The target is an SRPBCC domain-containing protein from Labedella, possibly a single domain of it.

Target sequence: MPDVILTRRLDAPRDLVWRACTDPATFAAWFWPPRLEPRYVLDARVGGSWRVESPVALMAVGGVFAVVSPPELLVYSWRWDGEQEESRVELRLVPARERSTLLELTHTGISTDETAADLRQGWNDYLDRLPAALSERDG

Starting minibinder: MEIDLSRFHPIEAEFRRRGRRYADIYYLLRAAGASPRELAVAEEYLIAALDGEPISPRVAREYRRIIMRYGPNLYVLSLIRRLLRR

The predicted pose of the binder on its target:
């Protein structure tokens, strides 16, 4: 079973990275492009739901938070609207030197290599934008 | 005055009928550099979604792959639009 495993070093403390992953306004700064007019729901507590929906692109993804242990561990389910496959995202924040954070992302429960490659491409795109979003909000 | 919608591409005709909402993503992908083959997939997805027809899992995955592939370009276009203030 193919997994997506990605690591990023972020020049921000875990509390700021945690907020960027759990607060809707901060998450919106780096996840989907604004031209898709995405609408965000993030109820970051165990059993809370999350959803990102684009009325422009007619696509949506969402799930349920399974683990919410700030500022260290976030685990949630992932399912595209219109599909039955449900996968699992684990996001672990490890403190690093100079008040930085090592972000470790693991996306599991993916049935095919093709789907894993698509998800890996998406996560790389989102995570490449995260550092800039953290810098803009650090002020 | 009468506008003949049959003279427009199906997405463009629907855009004019529904006030531009759905044509934006097709034209955004085109502006972002999507190939004719990729635009054909997007057209298939969007027309089926607008008509309420079933969309095959394969077409849905290909469409999402295209959106993700051009995500960086769509993001840049969003930033430029915001900065130019219309």
């Amino acid at each position: 079973m193919p997994d997506v495993i990605l690591t990023r070093r972020l020049d921000a403390p875990r509390d700021l990275v945690w907020r960027a992953c759990t607060d809707p306004a901060t998450f919106a700064a780096w996840f989907w492009p604004p031209r898709l007019e995405p609408r965000y729901v993030l109820d970051a507590r165990v059993g809370g739901s999350w959803r990102v929906e684009s009325p422009v692109a007619l696509m949506a993804v969402g799930g349920v938070f399974a683990v919410v242990s700030p500022p260290e561990l976030l685990v949630y389910s992932w399912r595209w609207d219109g599909e039955q496959e449900e996968s699992r995202v684990e996001l672990r924040l490890v403190p690093a030197r100079e008040r930085s954070t090592l972000l470790e992302l693991t996306h599991t429960g993916i049935s095919t290599d093709e789907t894993a490659a698509d998800l890996r491409q998406g996560w790389n795109d989102y995570l490449d934008r995260l550092p800039a979003a953290l810098s803009e909000r650090d002020g | 005055m009468e506008i003949d919608l049959s003279r427009f591409h199906p997405i463009e005709a629907e855009f004019r009928r529904r006030g531009r909402r759905y044509a934006d993503i097709y034209y955004l992908l085109r502006a972002a550099g999507a190939s004719p083959r990729e635009l054909a997939v997007a057209e298939e997805y969007l027309i089926a979604a607008l008509d309420g027809e079933p969309i095959s899992p394969r077409v849905a995955r290909e469409y999402r792959r295209i959106i993700m592939r051009y995500g960086p370009n769509l993001y840049v276009l969003s930033l430029i639009r915001r900065l130019l203030r219309r």

Every structure and binding outcome here comes from computer prediction, and none has been measured in the lab.

We begin by swapping the binder's Ile11 to Tyr and Pro57 to Leu, which is predicted to boost binding greatly. In helix 1, Ile11 has no lasting contact, whereas tyrosine hydrogen-bonds to the target's Arg39 and Glu53 and rests against Glu53, Pro55 and Leu58. In helix 4, leucine settles against the target's Glu83, which proline only grazes. Either swap could contribute. This design becomes the parent, the best so far, on which we build.

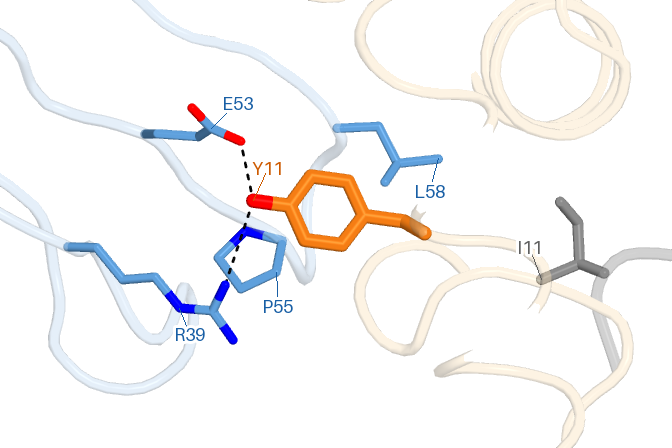
Ile11 to Tyr by the target's Arg39, Glu53, Pro55 and Leu58, with the old side chain gray, the new one orange and target residues blue. These views use one predicted model apiece and draw its polar contacts as dashes; a bond that most other predictions lack is treated as absent in the text.

Next we change Pro72 to Glu and Leu77 to His, both in helix 4. Predicted binding is about the same. Glutamate gives up proline's faint touch on the target's Asp125, while histidine leans more fully on its Arg35. Both positions seem peripheral, and we keep the parent.

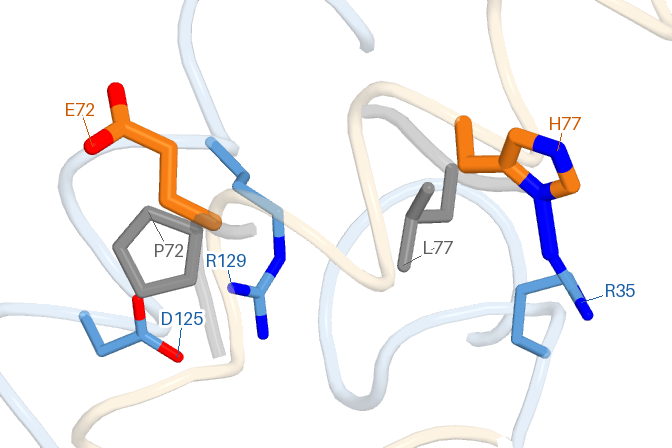
Pro72 to Glu and Leu77 to His near the target's Arg35, Asp125 and Arg129.

Now take Pro10 to Glu with Leu74 to Glu. This is expected to be a much weaker binder, and it has no reliable placement on the target. Leu74, in helix 4, skims the target's Pro33, Arg35 and Leu36, a largely nonpolar patch where a charge may be costly. Pro10, in helix 1, has no stable contact to lose, but we cannot clear it of blame.

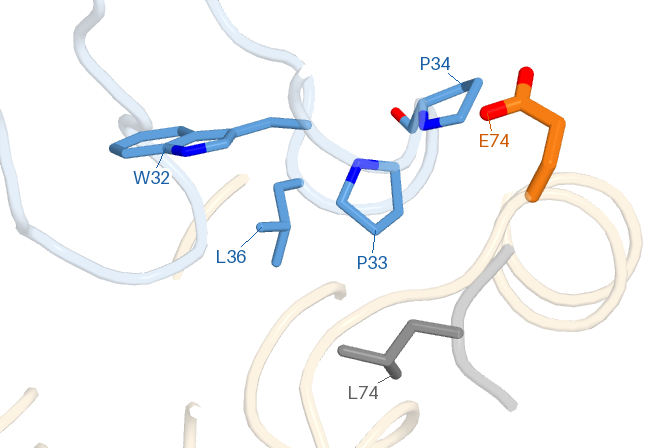
Leu74 to Glu, laid onto the parent's pose, by the target's Trp32, Pro33, Pro34 and Leu36.

Swapping Ile3 to His and Tyr75 to Asp is predicted to diminish binding sharply. Ile3, in the binder's opening loop, lies against the target's Gly82 and Glu83, and histidine lets go of them. Tyr75, in helix 4, covers the target's Pro33, Pro34 and Arg129, while the small aspartate meets only Arg35. The binder shifts, plausibly because it loses packing in both places.

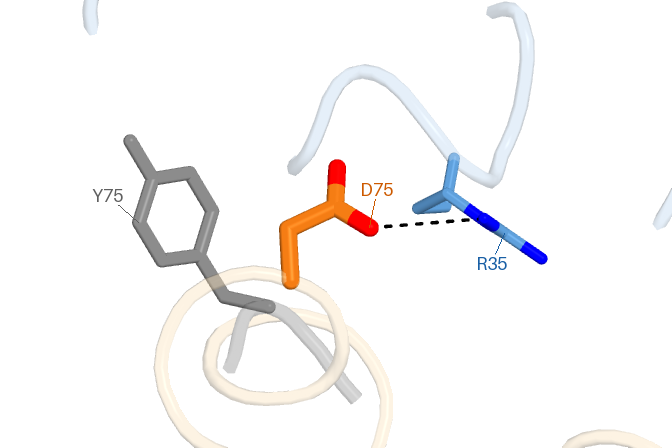
Tyr75 to Asp beside the target's Arg35.

What if we return Tyr11 to Ile and change Ile67 to Leu? We get a design expected to bind far more weakly. In helix 4, leucine touches the target's Met59 just as isoleucine does. Position 11, however, loses its hydrogen bonds and its packing, so the missing tyrosine is the likelier cause.

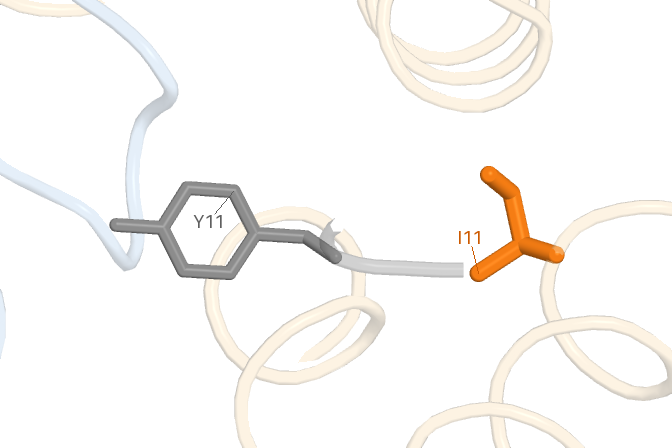
Tyr11 to Ile, with no target residue near enough to be drawn.

With Tyr75 to Arg and Ser78 to Glu, both in helix 4, the design is expected to be a weaker binder. Arg75 leaves the target's Pro33 and Pro34 and puts a positive charge beside its Arg129. Glu78 forms a salt bridge with the target's Arg35, but gives up serine's hydrogen bond to that residue's backbone and its fit against Pro34. The new charge pair apparently cannot repay these losses.

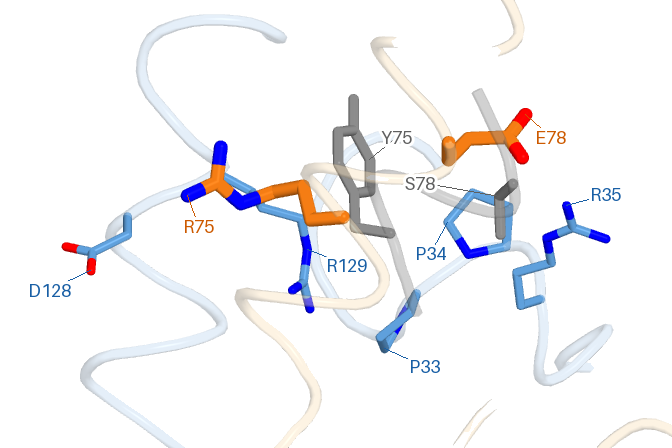
Tyr75 to Arg and Ser78 to Glu by the target's Pro33, Pro34, Arg35 and Arg129.

Moving to helix 1, Phe8 to Met with Arg18 to Lys is predicted to diminish binding greatly. Phenylalanine lies across the target's strand at Leu58, Met59 and Ala60, whereas methionine meets Asp81 instead. Neither residue at position 18 holds a contact here, which suggests that the flat ring is what the design misses.

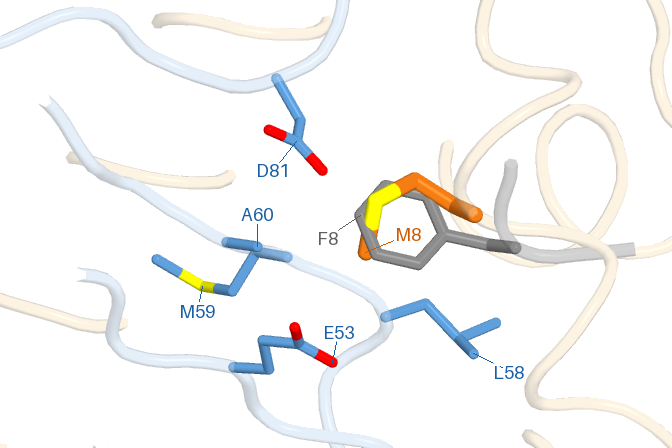
Phe8 to Met among the target's Glu53, Leu58, Met59, Ala60 and Asp81.

Back in helix 4, we try Leu57 to Ala and Arg69 to Ile, and expect a much weaker binder. Alanine hardly reaches the target's Glu83, and isoleucine drops arginine's light contact with its Gln121. The binder also moves on the target. Leucine's bulk may help seat the helix, though the swaps are not tested separately.

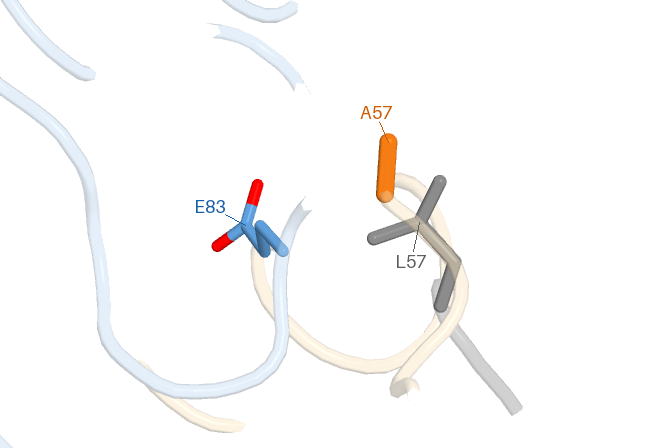
Leu57 to Ala next to the target's Glu83.

The pair Tyr11 to Phe and Glu14 to Arg, in helix 1, is predicted to diminish binding. Without the hydroxyl, the ring cannot hydrogen-bond to the target's Arg39 and Glu53, and its packing goes too. Position 14 has no persistent contact before or after. The hydroxyl may therefore be what holds the ring in place.

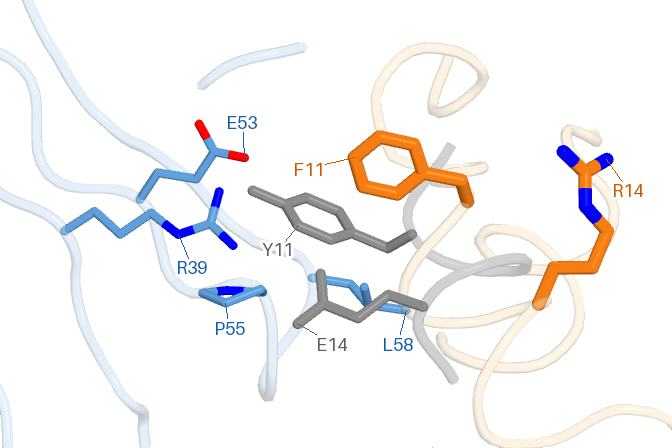
Tyr11 to Phe and Glu14 to Arg near the target's Arg39, Glu53, Pro55 and Leu58.

Changing Arg65 to Phe and Leu77 to Lys, in helix 4, gives what is expected to be a weaker binder. Arg65 forms salt bridges with Glu114 and Asp118 on a target helix, and phenylalanine trades these for contact with Gln121. Lys77 moves against the target's Pro34. Since position 77 seems to tolerate histidine, I would suspect the lost salt bridges first.

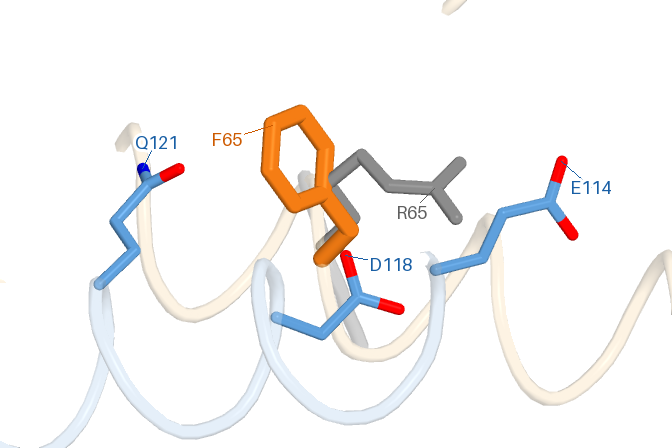
Arg65 to Phe by the target's Glu114, Asp118 and Gln121.

Along the same helix, Met68 to Phe with Ser78 to Glu is predicted to diminish binding. Methionine lies along the target's Gln121, Gly122 and Tyr126, while phenylalanine keeps Tyr126 and turns toward Trp32 and Met59. Glu78 again replaces the hydrogen bond to the target's Arg35 backbone with a salt bridge. Both designs carrying Glu78 fall behind, although each has a second swap.

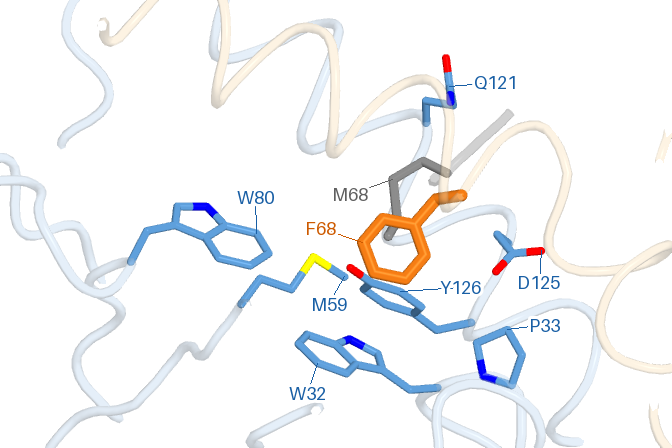
Met68 to Phe among the target's Trp32, Met59, Trp80, Gln121 and Tyr126.

Consider Leu28 to Glu and Ile67 to Arg. This design is expected to bind far more weakly, and no dependable pose emerges. In the parent, Leu28 of helix 2 rests on the target's Arg35, and Ile67 on its Met59. Burying a charge against methionine could be expensive, but either swap may be responsible.

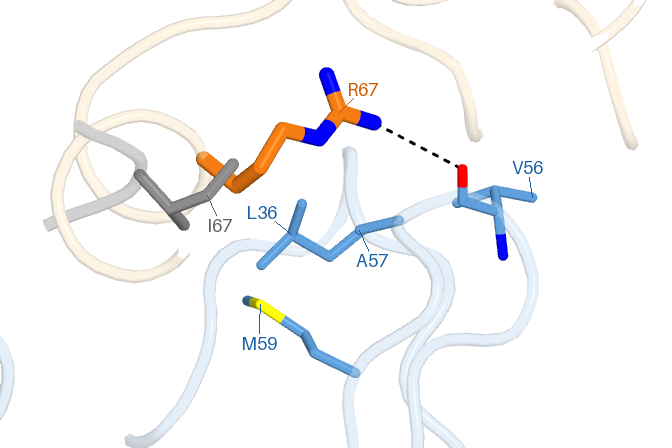
Ile67 to Arg near the target's Leu36, Val56, Ala57 and Met59.

Glu14 to Lys with Leu77 to Met leaves predicted binding essentially unchanged. Lys14 brings a like charge near the target's Arg39, with no evident penalty, and methionine brushes its Arg35 as lightly as leucine does. Both positions appear forgiving, and the parent stays.

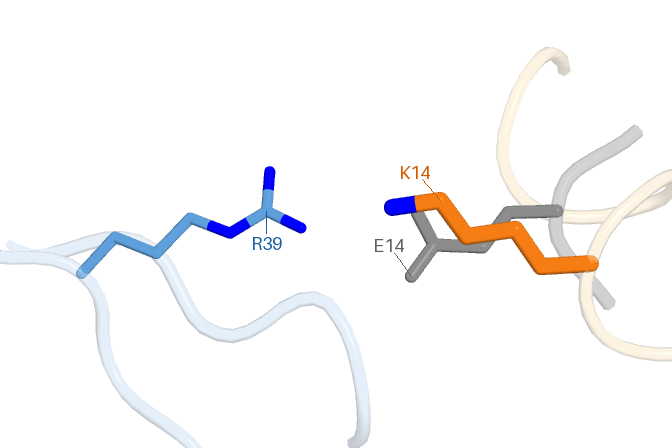
Glu14 to Lys near the target's Arg39.

We then swap Met1 to Glu and Ile67 to Met, and this is predicted to boost binding. Position 1, at the tip of the opening loop, has no lasting contact either way. Met67 keeps the target's Met59 and also reaches its Leu36, so a longer, flexible, nonpolar chain probably fills this site better. Elsewhere, the binder's Arg20 and Arg61 gain salt bridges with the target's Glu37 and Glu85, respectively. We carry both swaps forward in a new parent.

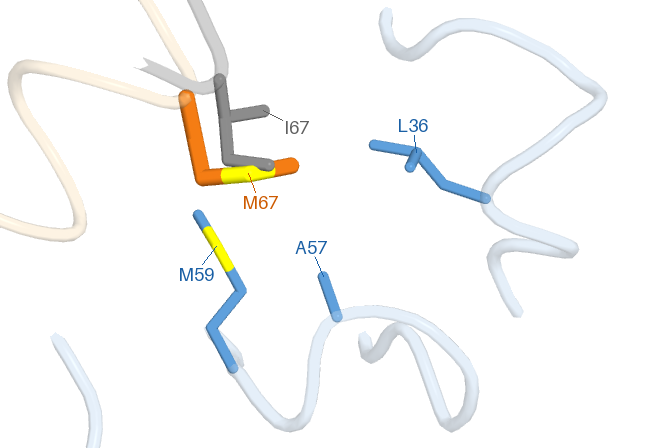
Ile67 to Met by the target's Leu36, Ala57 and Met59.

On this parent, Pro10 to Glu with Leu77 to His is expected to make a much weaker binder. Position 10 has no firm contact before or after, and position 77 still just grazes the target's Arg35, so their own contacts offer no explanation. Because His77 appeared harmless earlier, suspicion falls on Glu10. Perhaps proline shapes the start of helix 1, where the binder's Arg7 now loses its salt bridge to the target's Glu53.

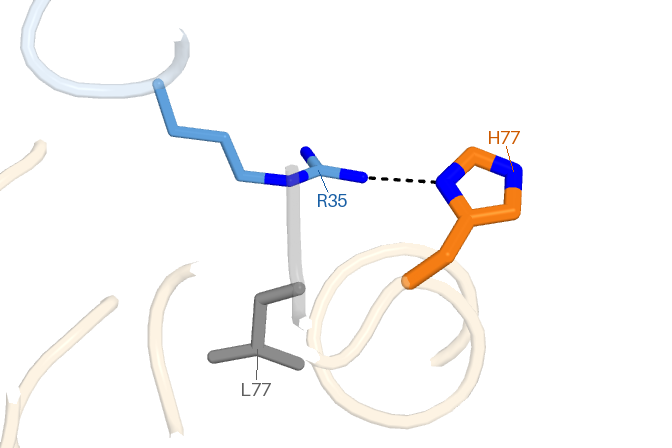
Leu77 to His beside the target's Arg35.

Pairing Pro10 to Glu with Gly71 to Val is predicted to diminish binding severely, leaving the pose uncertain. Gly71, in helix 4, sits just off the target's Pro33, Asp125 and Arg129, where a branched side chain may not fit. But every design with Glu10 has fared badly, so we cannot single out valine.

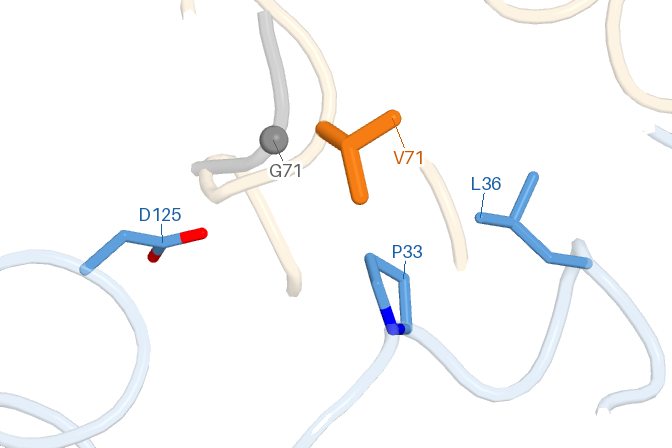
Gly71 to Val, laid onto the parent's pose, by the target's Pro33, Leu36 and Asp125.

For Leu28 to Phe with Met68 to Phe, the expectation is a far weaker binder. Phe28 rests on the target's Arg35 as leucine does. In this parent, Met68 nestles against the target's Trp80, Asp118, Leu119 and Gly122, and the ring leaves these for Trp32, Pro33, Leu36, Met59, Asp125 and Tyr126. The binder's Arg7 and Arg61 also lose salt bridges. Touching more residues need not mean a better fit, and the rigid ring may unsettle the surrounding interface.

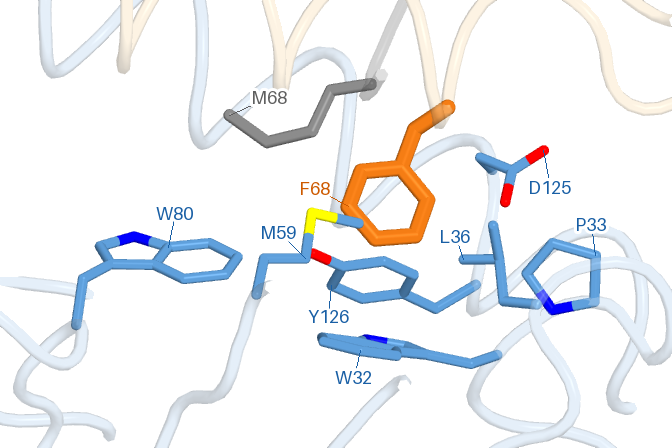
Met68 to Phe among the target's Trp32, Pro33, Leu36, Met59, Trp80 and Tyr126.

In helix 4, Arg64 to Lys with Pro72 to Ser is predicted to diminish binding greatly. Lysine keeps the contact with the target's Trp80 and the salt bridge with Glu83, but no longer lies against Glu83. Serine hydrogen-bonds to the target's Asp125, where proline simply rests. The binder's Arg61 and Met68 lose some contacts too. Arginine's broad, flat tip may matter, but these modest changes do not fully explain so large a drop.

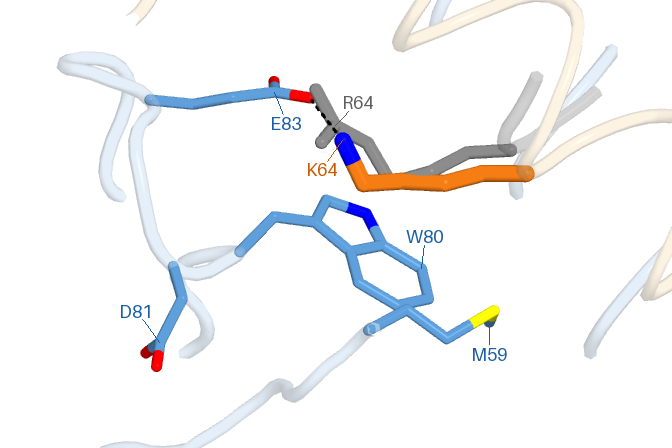
Arg64 to Lys by the target's Met59, Trp80, Asp81 and Glu83.

The best design overall therefore combines Met1 to Glu, Ile11 to Tyr, Pro57 to Leu and Ile67 to Met. It has a confidently modelled interface and is expected to be a much stronger binder than our starting design.

Final sequence: EEIDLSRFHPYEAEFRRRGRRYADIYYLLRAAGASPRELAVAEEYLIAALDGEPISLRVAREYRRIMMRYGPNLYVLSLIRRLLRR

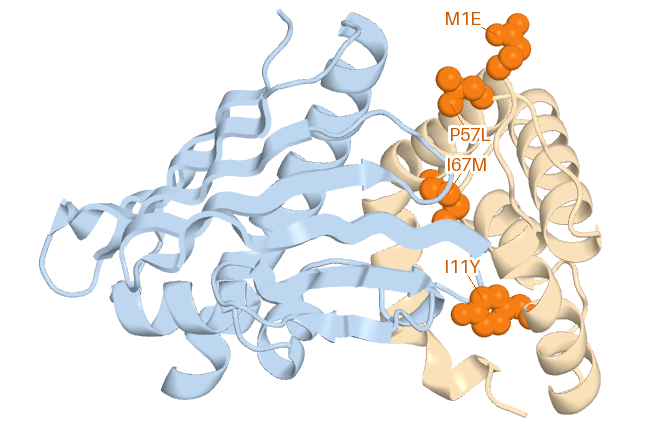
The whole final complex, with the target pale blue, the binder pale orange and the side chains that differ from the start as orange spheres.

So what does this target want, bearing in mind that our swaps all come in pairs? In the binder's helix 1, the predictions favor Phe8 lying over the target's Leu58 to Ala60, and Tyr11 offering its hydroxyl to the target's Arg39 and Glu53. In helix 4, they favor leucine at 57 against the target's Glu83, and flexible methionines at 67 and 68 against its Leu36, Met59 and Trp80. Arginines at 64 and 65 suit the target's acidic Glu83 and Asp118. Tyr75 supplies a ring to cover the target's Pro33 and Pro34, and the small Ser78 hydrogen-bonds to the backbone of its Arg35.

The predictions argue against charges at binder positions 67, 74 and 75, a ring at 68, and glutamate at 10 or 78. Ile3, Leu28 and Gly71 are safest left alone, although the evidence there is tangled with other swaps. Binder positions 14 and 77 appear to leave the most room for variation.